# Shaping a minibinder for the histidine face of HPr

A histidine, the residue on which HPr proteins carry a phosphoryl group, sits in a loop beside two helical stretches. That surface, on an HPr family phosphocarrier protein from Alphaproteobacteria, is the target for a 66-residue minibinder. Every structure and binding outcome here is a computed prediction, not a measurement.

Target sequence: MPRREVNIVNSRGLHARASAKFVNLVSELPAGVEVRVAKDGYEAAGGSILGLMMLGAAKGDTVEIVVEGPDADTVLDELYVLVRDGFGED

Starting binder: DEDDEIAERVYEYIMRRVARAETREELREIFDEAALEFVESNMDPDEDEVVSRVLISLFRALVERQ

Each variant is compared with the baseline, the best design so far. Target residues are always labelled as such, and all others belong to the binder.

## 1. p.Asp32Thr and p.Met43Asp

Asp32, in helix 2, hydrogen-bonds to target Ser48 and the backbone of target Ile49 and Leu50. The backbone of loop residue Met43 bonds to target Arg17. Can this variant out-bind the baseline?

Result: No, it is predicted to fall far short.

No reliable bound arrangement emerges. Threonine may fit Asp32's bonding network poorly, but either substitution could be responsible.

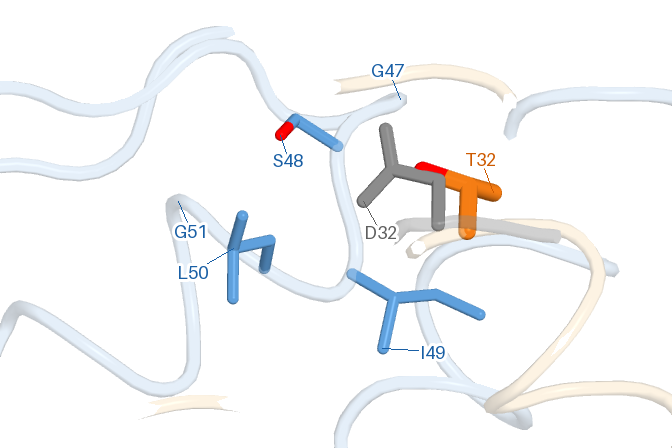
p.Asp32Thr beside target Ser48, Ile49 and Leu50, with the old side chain gray, the new one orange and target residues blue. Dashes in these pictures mark polar contacts in a single prediction; the description keeps to bonds found in a majority of the models.

## 2. p.Leu55Val

Leu55, in helix 3, rests against target Met53. Does valine enhance binding?

Result: No, it reduces predicted binding.

Valine still meets target Met53, but being shorter it probably fills the space less well, and it is a poorer helix former.

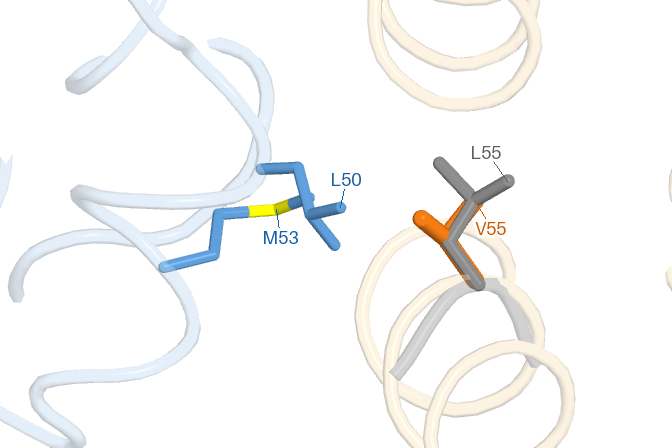
p.Leu55Val with target Leu50 and Met53.

## 3. p.Ser52Thr

Ser52, in helix 3, hydrogen-bonds to the backbone of target Ala16. Might threonine make this a weaker binder?

Result: Not weaker; predicted to be stronger, in fact. The substitution joins the baseline.

Thr52 keeps the bond and adds packing against target His15 and Met53, while Asp48 gains a bond to target Arg17's backbone. The extra methyl group likely fills a small gap without sacrificing the hydroxyl.

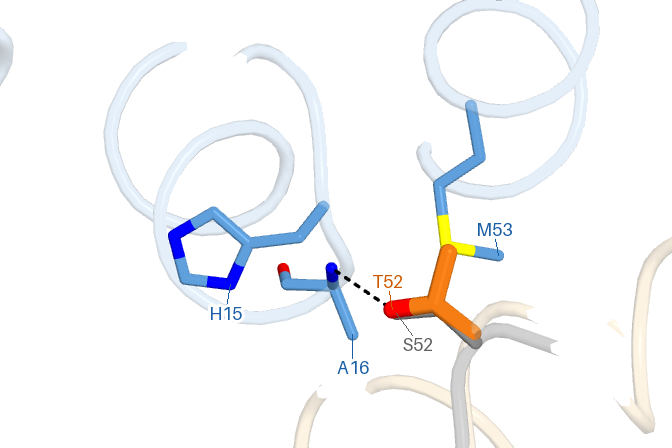
p.Ser52Thr with target His15, Ala16 and Met53.

## 4. p.Asp32Asn

Asp32 holds target Ser48 and the backbone just beyond it. What is the verdict on its neutral counterpart: tighter, looser or the same?

Result: Looser, by prediction.

Asn32 keeps the same partners. Backbone NH groups at the start of a helix welcome negative charge, so a neutral amide may bond less strongly there.

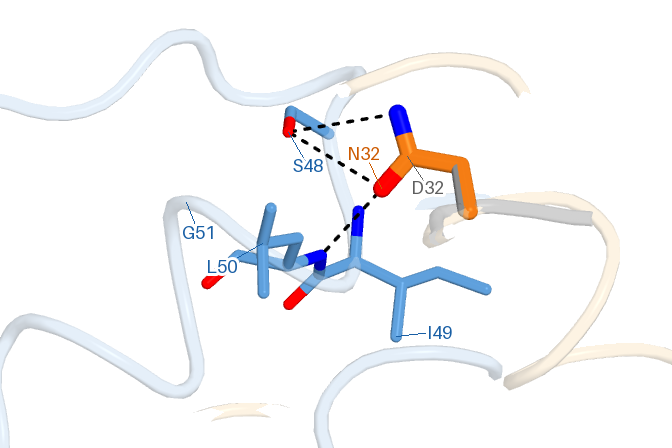
p.Asp32Asn with target Ser48, Ile49 and Leu50.

## 5. p.Asp32Glu

Glutamate offers Asp32's charge to target Ser48, Ile49 and Leu50 on a longer arm. True or false: it weakens binding?

Result: True, modelled binding is weaker.

The hydrogen bonds persist, and Glu32 also leans on target Leu50. Charge alone seems insufficient, perhaps because the extra carbon strains the geometry.

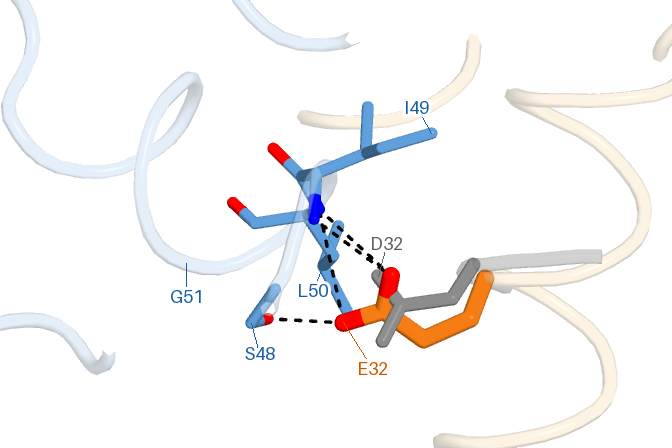
p.Asp32Glu with target Ser48, Ile49 and Leu50.

## 6. p.Asp48Ile and p.Phe59Tyr

In helix 3, Asp48 hydrogen-bonds to target His15 and target Arg17's backbone, while Phe59 covers target Leu50 and Met54. Can this pair beat the baseline?

Result: No, its predicted binding is far weaker.

Ile48 lies against target Arg17, and Tyr59 keeps phenylalanine's partners. Losing the aspartate's hydrogen bonds is a plausible cause, though neither substitution is isolated.

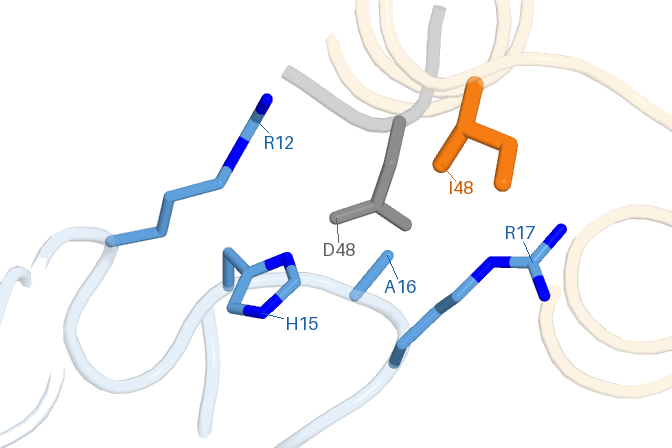
p.Asp48Ile with target Arg12, His15, Ala16 and Arg17.

## 7. p.Thr52His and p.Ile56Met

Thr52 nestles among target His15, Ala16 and Met53. One turn along, Ile56 touches target Met53 and Met54. Do these substitutions enhance binding?

Result: No, they greatly reduce predicted binding.

Both positions keep their partners, but Asp48 trades its hydrogen bonds to target His15 and the target backbone for a salt bridge with target Arg17. Crowding by either new side chain could be displacing it.

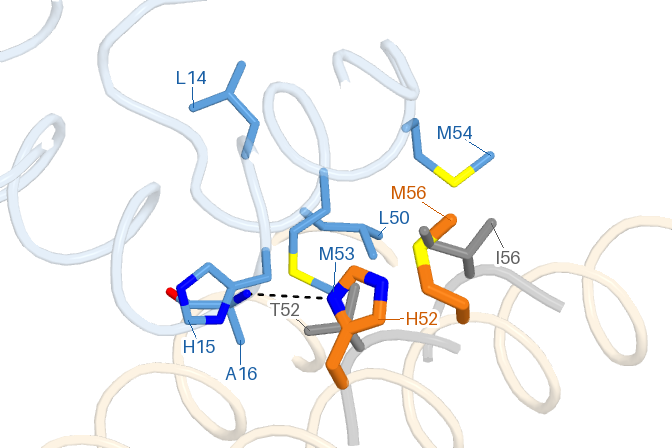
p.Thr52His and p.Ile56Met with target His15, Ala16, Met53 and Met54.

## 8. p.Arg28Leu and p.Pro45Gln

Arg28, in helix 2, lies against target Leu50, and Pro45, in helix 3, grazes target Arg12. Might this pair weaken the binder?

Result: Yes, it is expected to bind more weakly.

Leu28 has no lasting target contact, Gln45 only brushes target Arg17, and packing shifts along helix 2. That shift, or the loss of proline's rigidity, may be the cost.

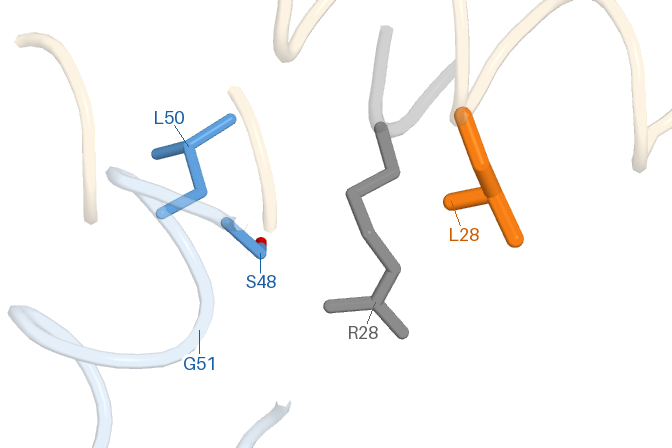
p.Arg28Leu with target Ser48, Leu50 and Gly51.

## 9. p.Asn42Asp

Asn42, at the end of helix 2, just reaches target Arg17. Is binding with aspartate tighter, looser or the same?

Result: Looser in the model.

Despite its charge, Asp42 forms no stable contact. Target Arg17 switches its hydrogen bond from Met43's backbone to Ser41's, possibly a poorer arrangement.

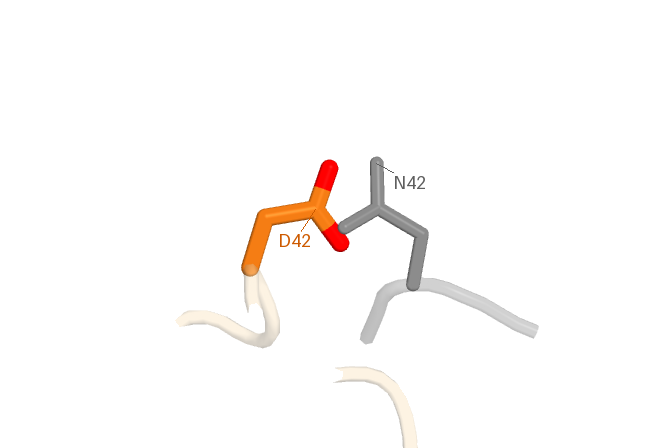
p.Asn42Asp, with the old binder laid onto the new pose and no target residue close enough to draw.

## 10. p.Glu22Arg

Glu22 sits in a loop with no regular target partner. True or false: reversing its charge weakens binding?

Result: False; predicted binding barely shifts.

Arg22 also stays clear of the target, which probably explains the tie. Ties leave the baseline unchanged.

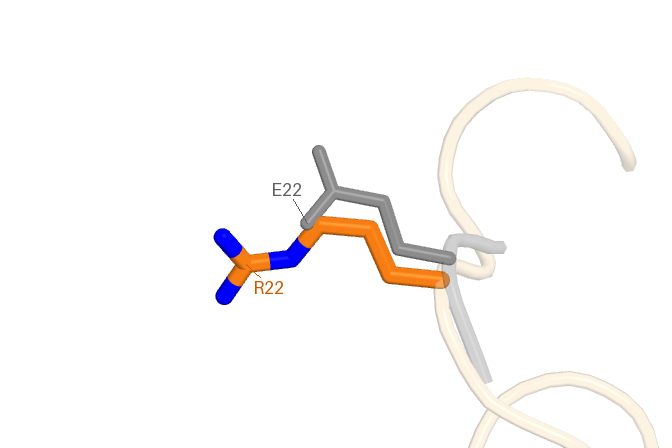
p.Glu22Arg, with no target residue near enough to show.

## 11. p.Arg60Leu

Arg60, in helix 3, leans on target Met54. Can the leucine variant out-bind the baseline?

Result: No, the prediction is a tie.

Leu60 touches the same methionine, and Asp48 adds contact with target Arg17. Leucine and arginine's hydrocarbon stem apparently serve equally well.

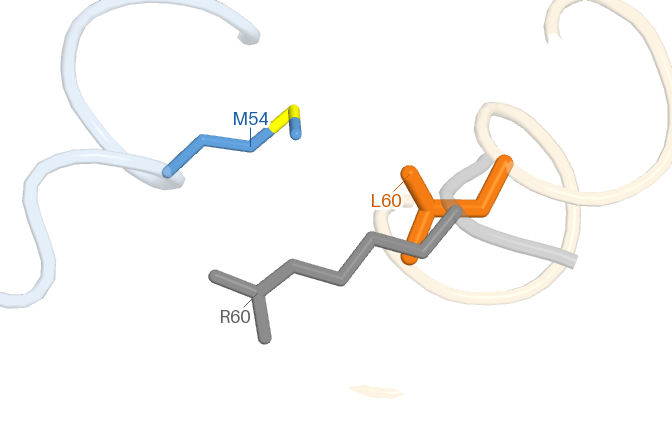
p.Arg60Leu with target Met54.

## 12. p.Asp32Asn and p.Asp44Lys

Asp32 bonds to target Ser48, Ile49 and Leu50, while loop residue Asp44 has no consistent target contact. Does this variant enhance binding?

Result: Yes, it enhances predicted binding. Both substitutions join the baseline.

Asn32 preserves the network and Lys44 skims target Arg17. Leu36 gains target Ala20 and Val23, Val39 moves from target Arg17 and Ala20 to target Ile49, and Ala35 loses that isoleucine.

Because p.Asp32Asn alone loses to the same baseline, p.Asp44Lys makes the difference in this pairing. Its faint contact does not explain why, though it may help reseat helix 2.

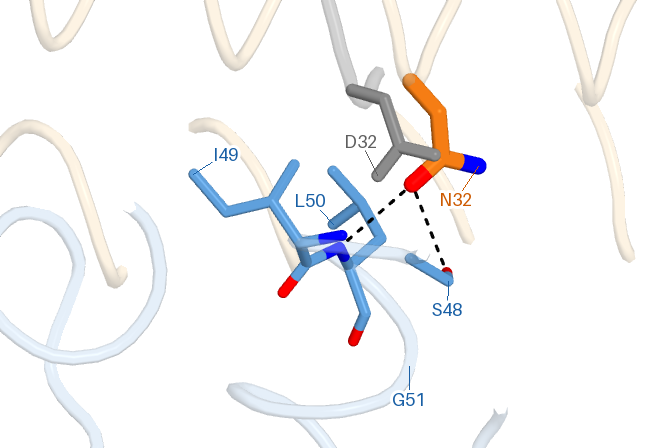
p.Asp32Asn with target Ser48, Ile49, Leu50 and Gly51.

## 13. p.Glu40Leu and p.Phe59Tyr

Glu40, in helix 2, hydrogen-bonds to target Asn24, and Phe59 covers target Leu50 and Met54. Would these substitutions make a weaker binder?

Result: Not weaker, just about equivalent in the model.

Leu40 and Val39 pick up target Ala20, perhaps offsetting the lost bond. Tyr59 retains both partners, so tyrosine is tolerated in this combination.

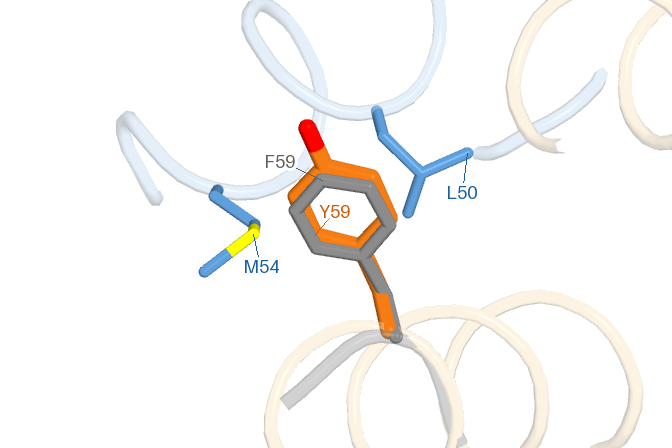
p.Phe59Tyr with target Leu50 and Met54.

## 14. p.Arg28Ser and p.Glu40Leu

In this baseline Arg28 no longer holds the target steadily, while Glu40 bonds to target Asn24. Tighter, looser or the same?

Result: About the same, as computed.

Ser28 stays unengaged, and Leu40 and Val39 again meet target Ala20. Exchanging this hydrogen bond for nonpolar contact looks like an even trade.

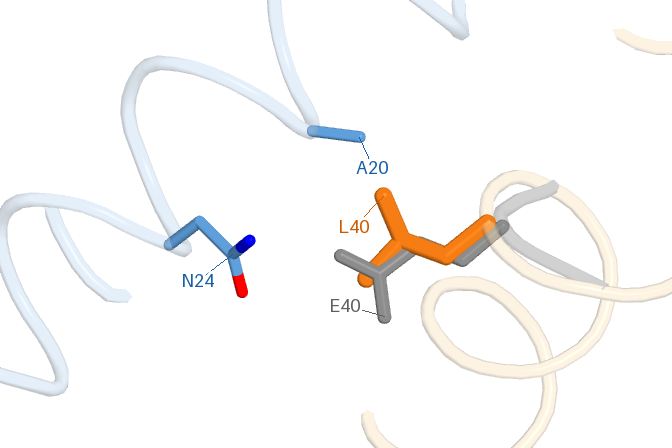
p.Glu40Leu with target Ala20 and Asn24.

## 15. p.Leu55Phe and p.Phe59Ser

Leu55 touches target Met53, and Phe59 spans target Leu50 and Met54. True or false: moving the aromatic ring back one turn weakens binding?

Result: True, it is predicted to be weaker.

Phe55 reaches target Leu50 and Met53, while Ser59 keeps only target Met54. New contacts from Asn32 and Ala35 notwithstanding, small, polar serine probably leaves the hydrophobic patch poorly covered. Phe55 may share the blame.

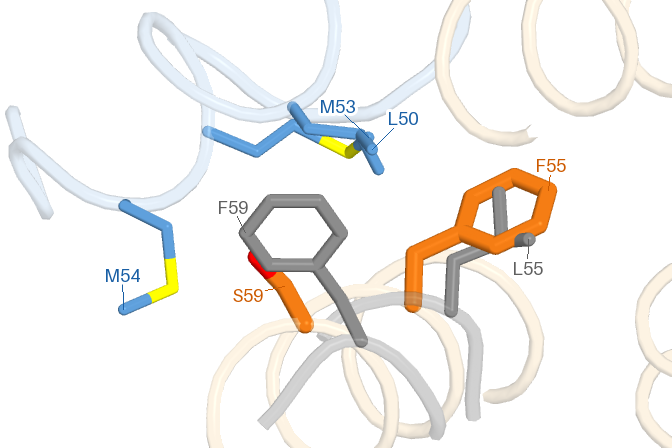
p.Leu55Phe and p.Phe59Ser with target Leu50, Met53 and Met54.

## 16. p.Glu22Arg

Glu22 remains outside the interface. Can the arginine variant out-bind the updated baseline?

Result: No, it ties in predicted binding.

Arg22 again finds no partner, suggesting that charge in this loop matters little.

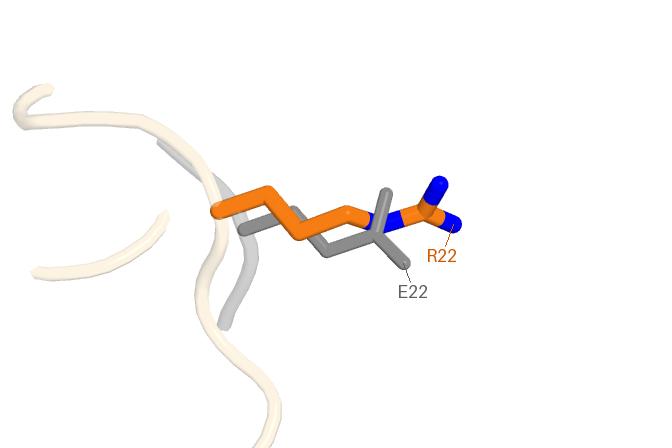
p.Glu22Arg, with no target residue within drawing range.

## 17. p.Phe59Tyr and p.Glu64Met

Phe59 sits on target Leu50 and Met54, and Glu64, late in helix 3, grazes that methionine. Does this pair enhance binding?

Result: No, modelled binding drops sharply.

Tyr59 keeps its partners and Met64 has no dependable one. Leu36 and Val39 lose the packing gained in variant 12, which may contribute. Since tyrosine is tolerated in variant 13, the local contacts do not explain so large a drop.

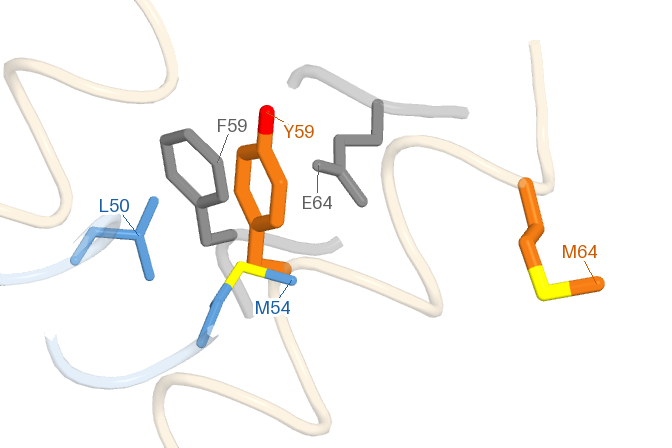
p.Phe59Tyr and p.Glu64Met with target Leu50 and Met54.

## 18. p.Ser57Gly

Ser57, in helix 3, makes no sustained target contact. Might glycine weaken the binder?

Result: Not weaker, just roughly equivalent by prediction.

Gly57 is likewise uninvolved. Glycine can loosen a helix, but no cost is apparent here.

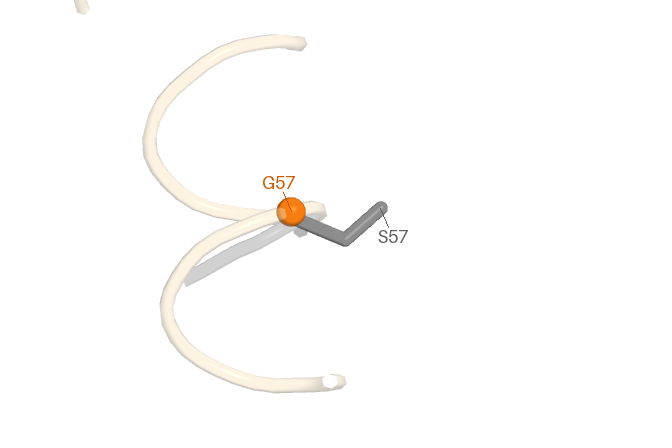
p.Ser57Gly, with no target residue close enough to appear.

## What this target wants

The best design carries p.Asp32Asn, p.Asp44Lys and p.Ser52Thr. Its interface is modelled with confidence, and its predicted binding is far better than the starting binder's.

Final binder: DEDDEIAERVYEYIMRRVARAETREELREIFNEAALEFVESNMKPDEDEVVTRVLISLFRALVERQ

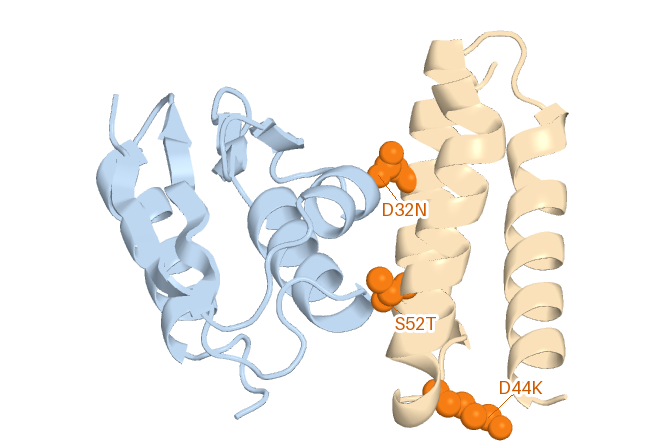
The final complex, with the target pale blue, the binder pale orange and side chains that differ from the start as orange spheres.

The predictions favor two compact polar anchors. At one, Asp48 hydrogen-bonds to target His15 and the adjoining backbone, while Thr52 bonds to target Ala16 and touches target Met53. At the other, position 32 engages target Ser48 and the backbone of target Ile49 and Leu50. Aspartate beats asparagine and glutamate there in direct comparisons. Asparagine comes out ahead only alongside Lys44, and Asp32 with Lys44 remains untested.

Beyond the anchors, the models favor substantial nonpolar side chains: Phe31, Leu55, Ile56 and Phe59 over target Leu50, Met53 and Met54, and Leu36 and Val39 around target Ile49. Positions 22, 40, 57 and 60 tolerate the replacements tried.

The predictions argue against shortening Leu55 or placing aspartate at 42. Less certainly, because the evidence comes from paired substitutions, they also discourage a nonpolar residue at 48, a bulky one at 52 and a small polar one at 59.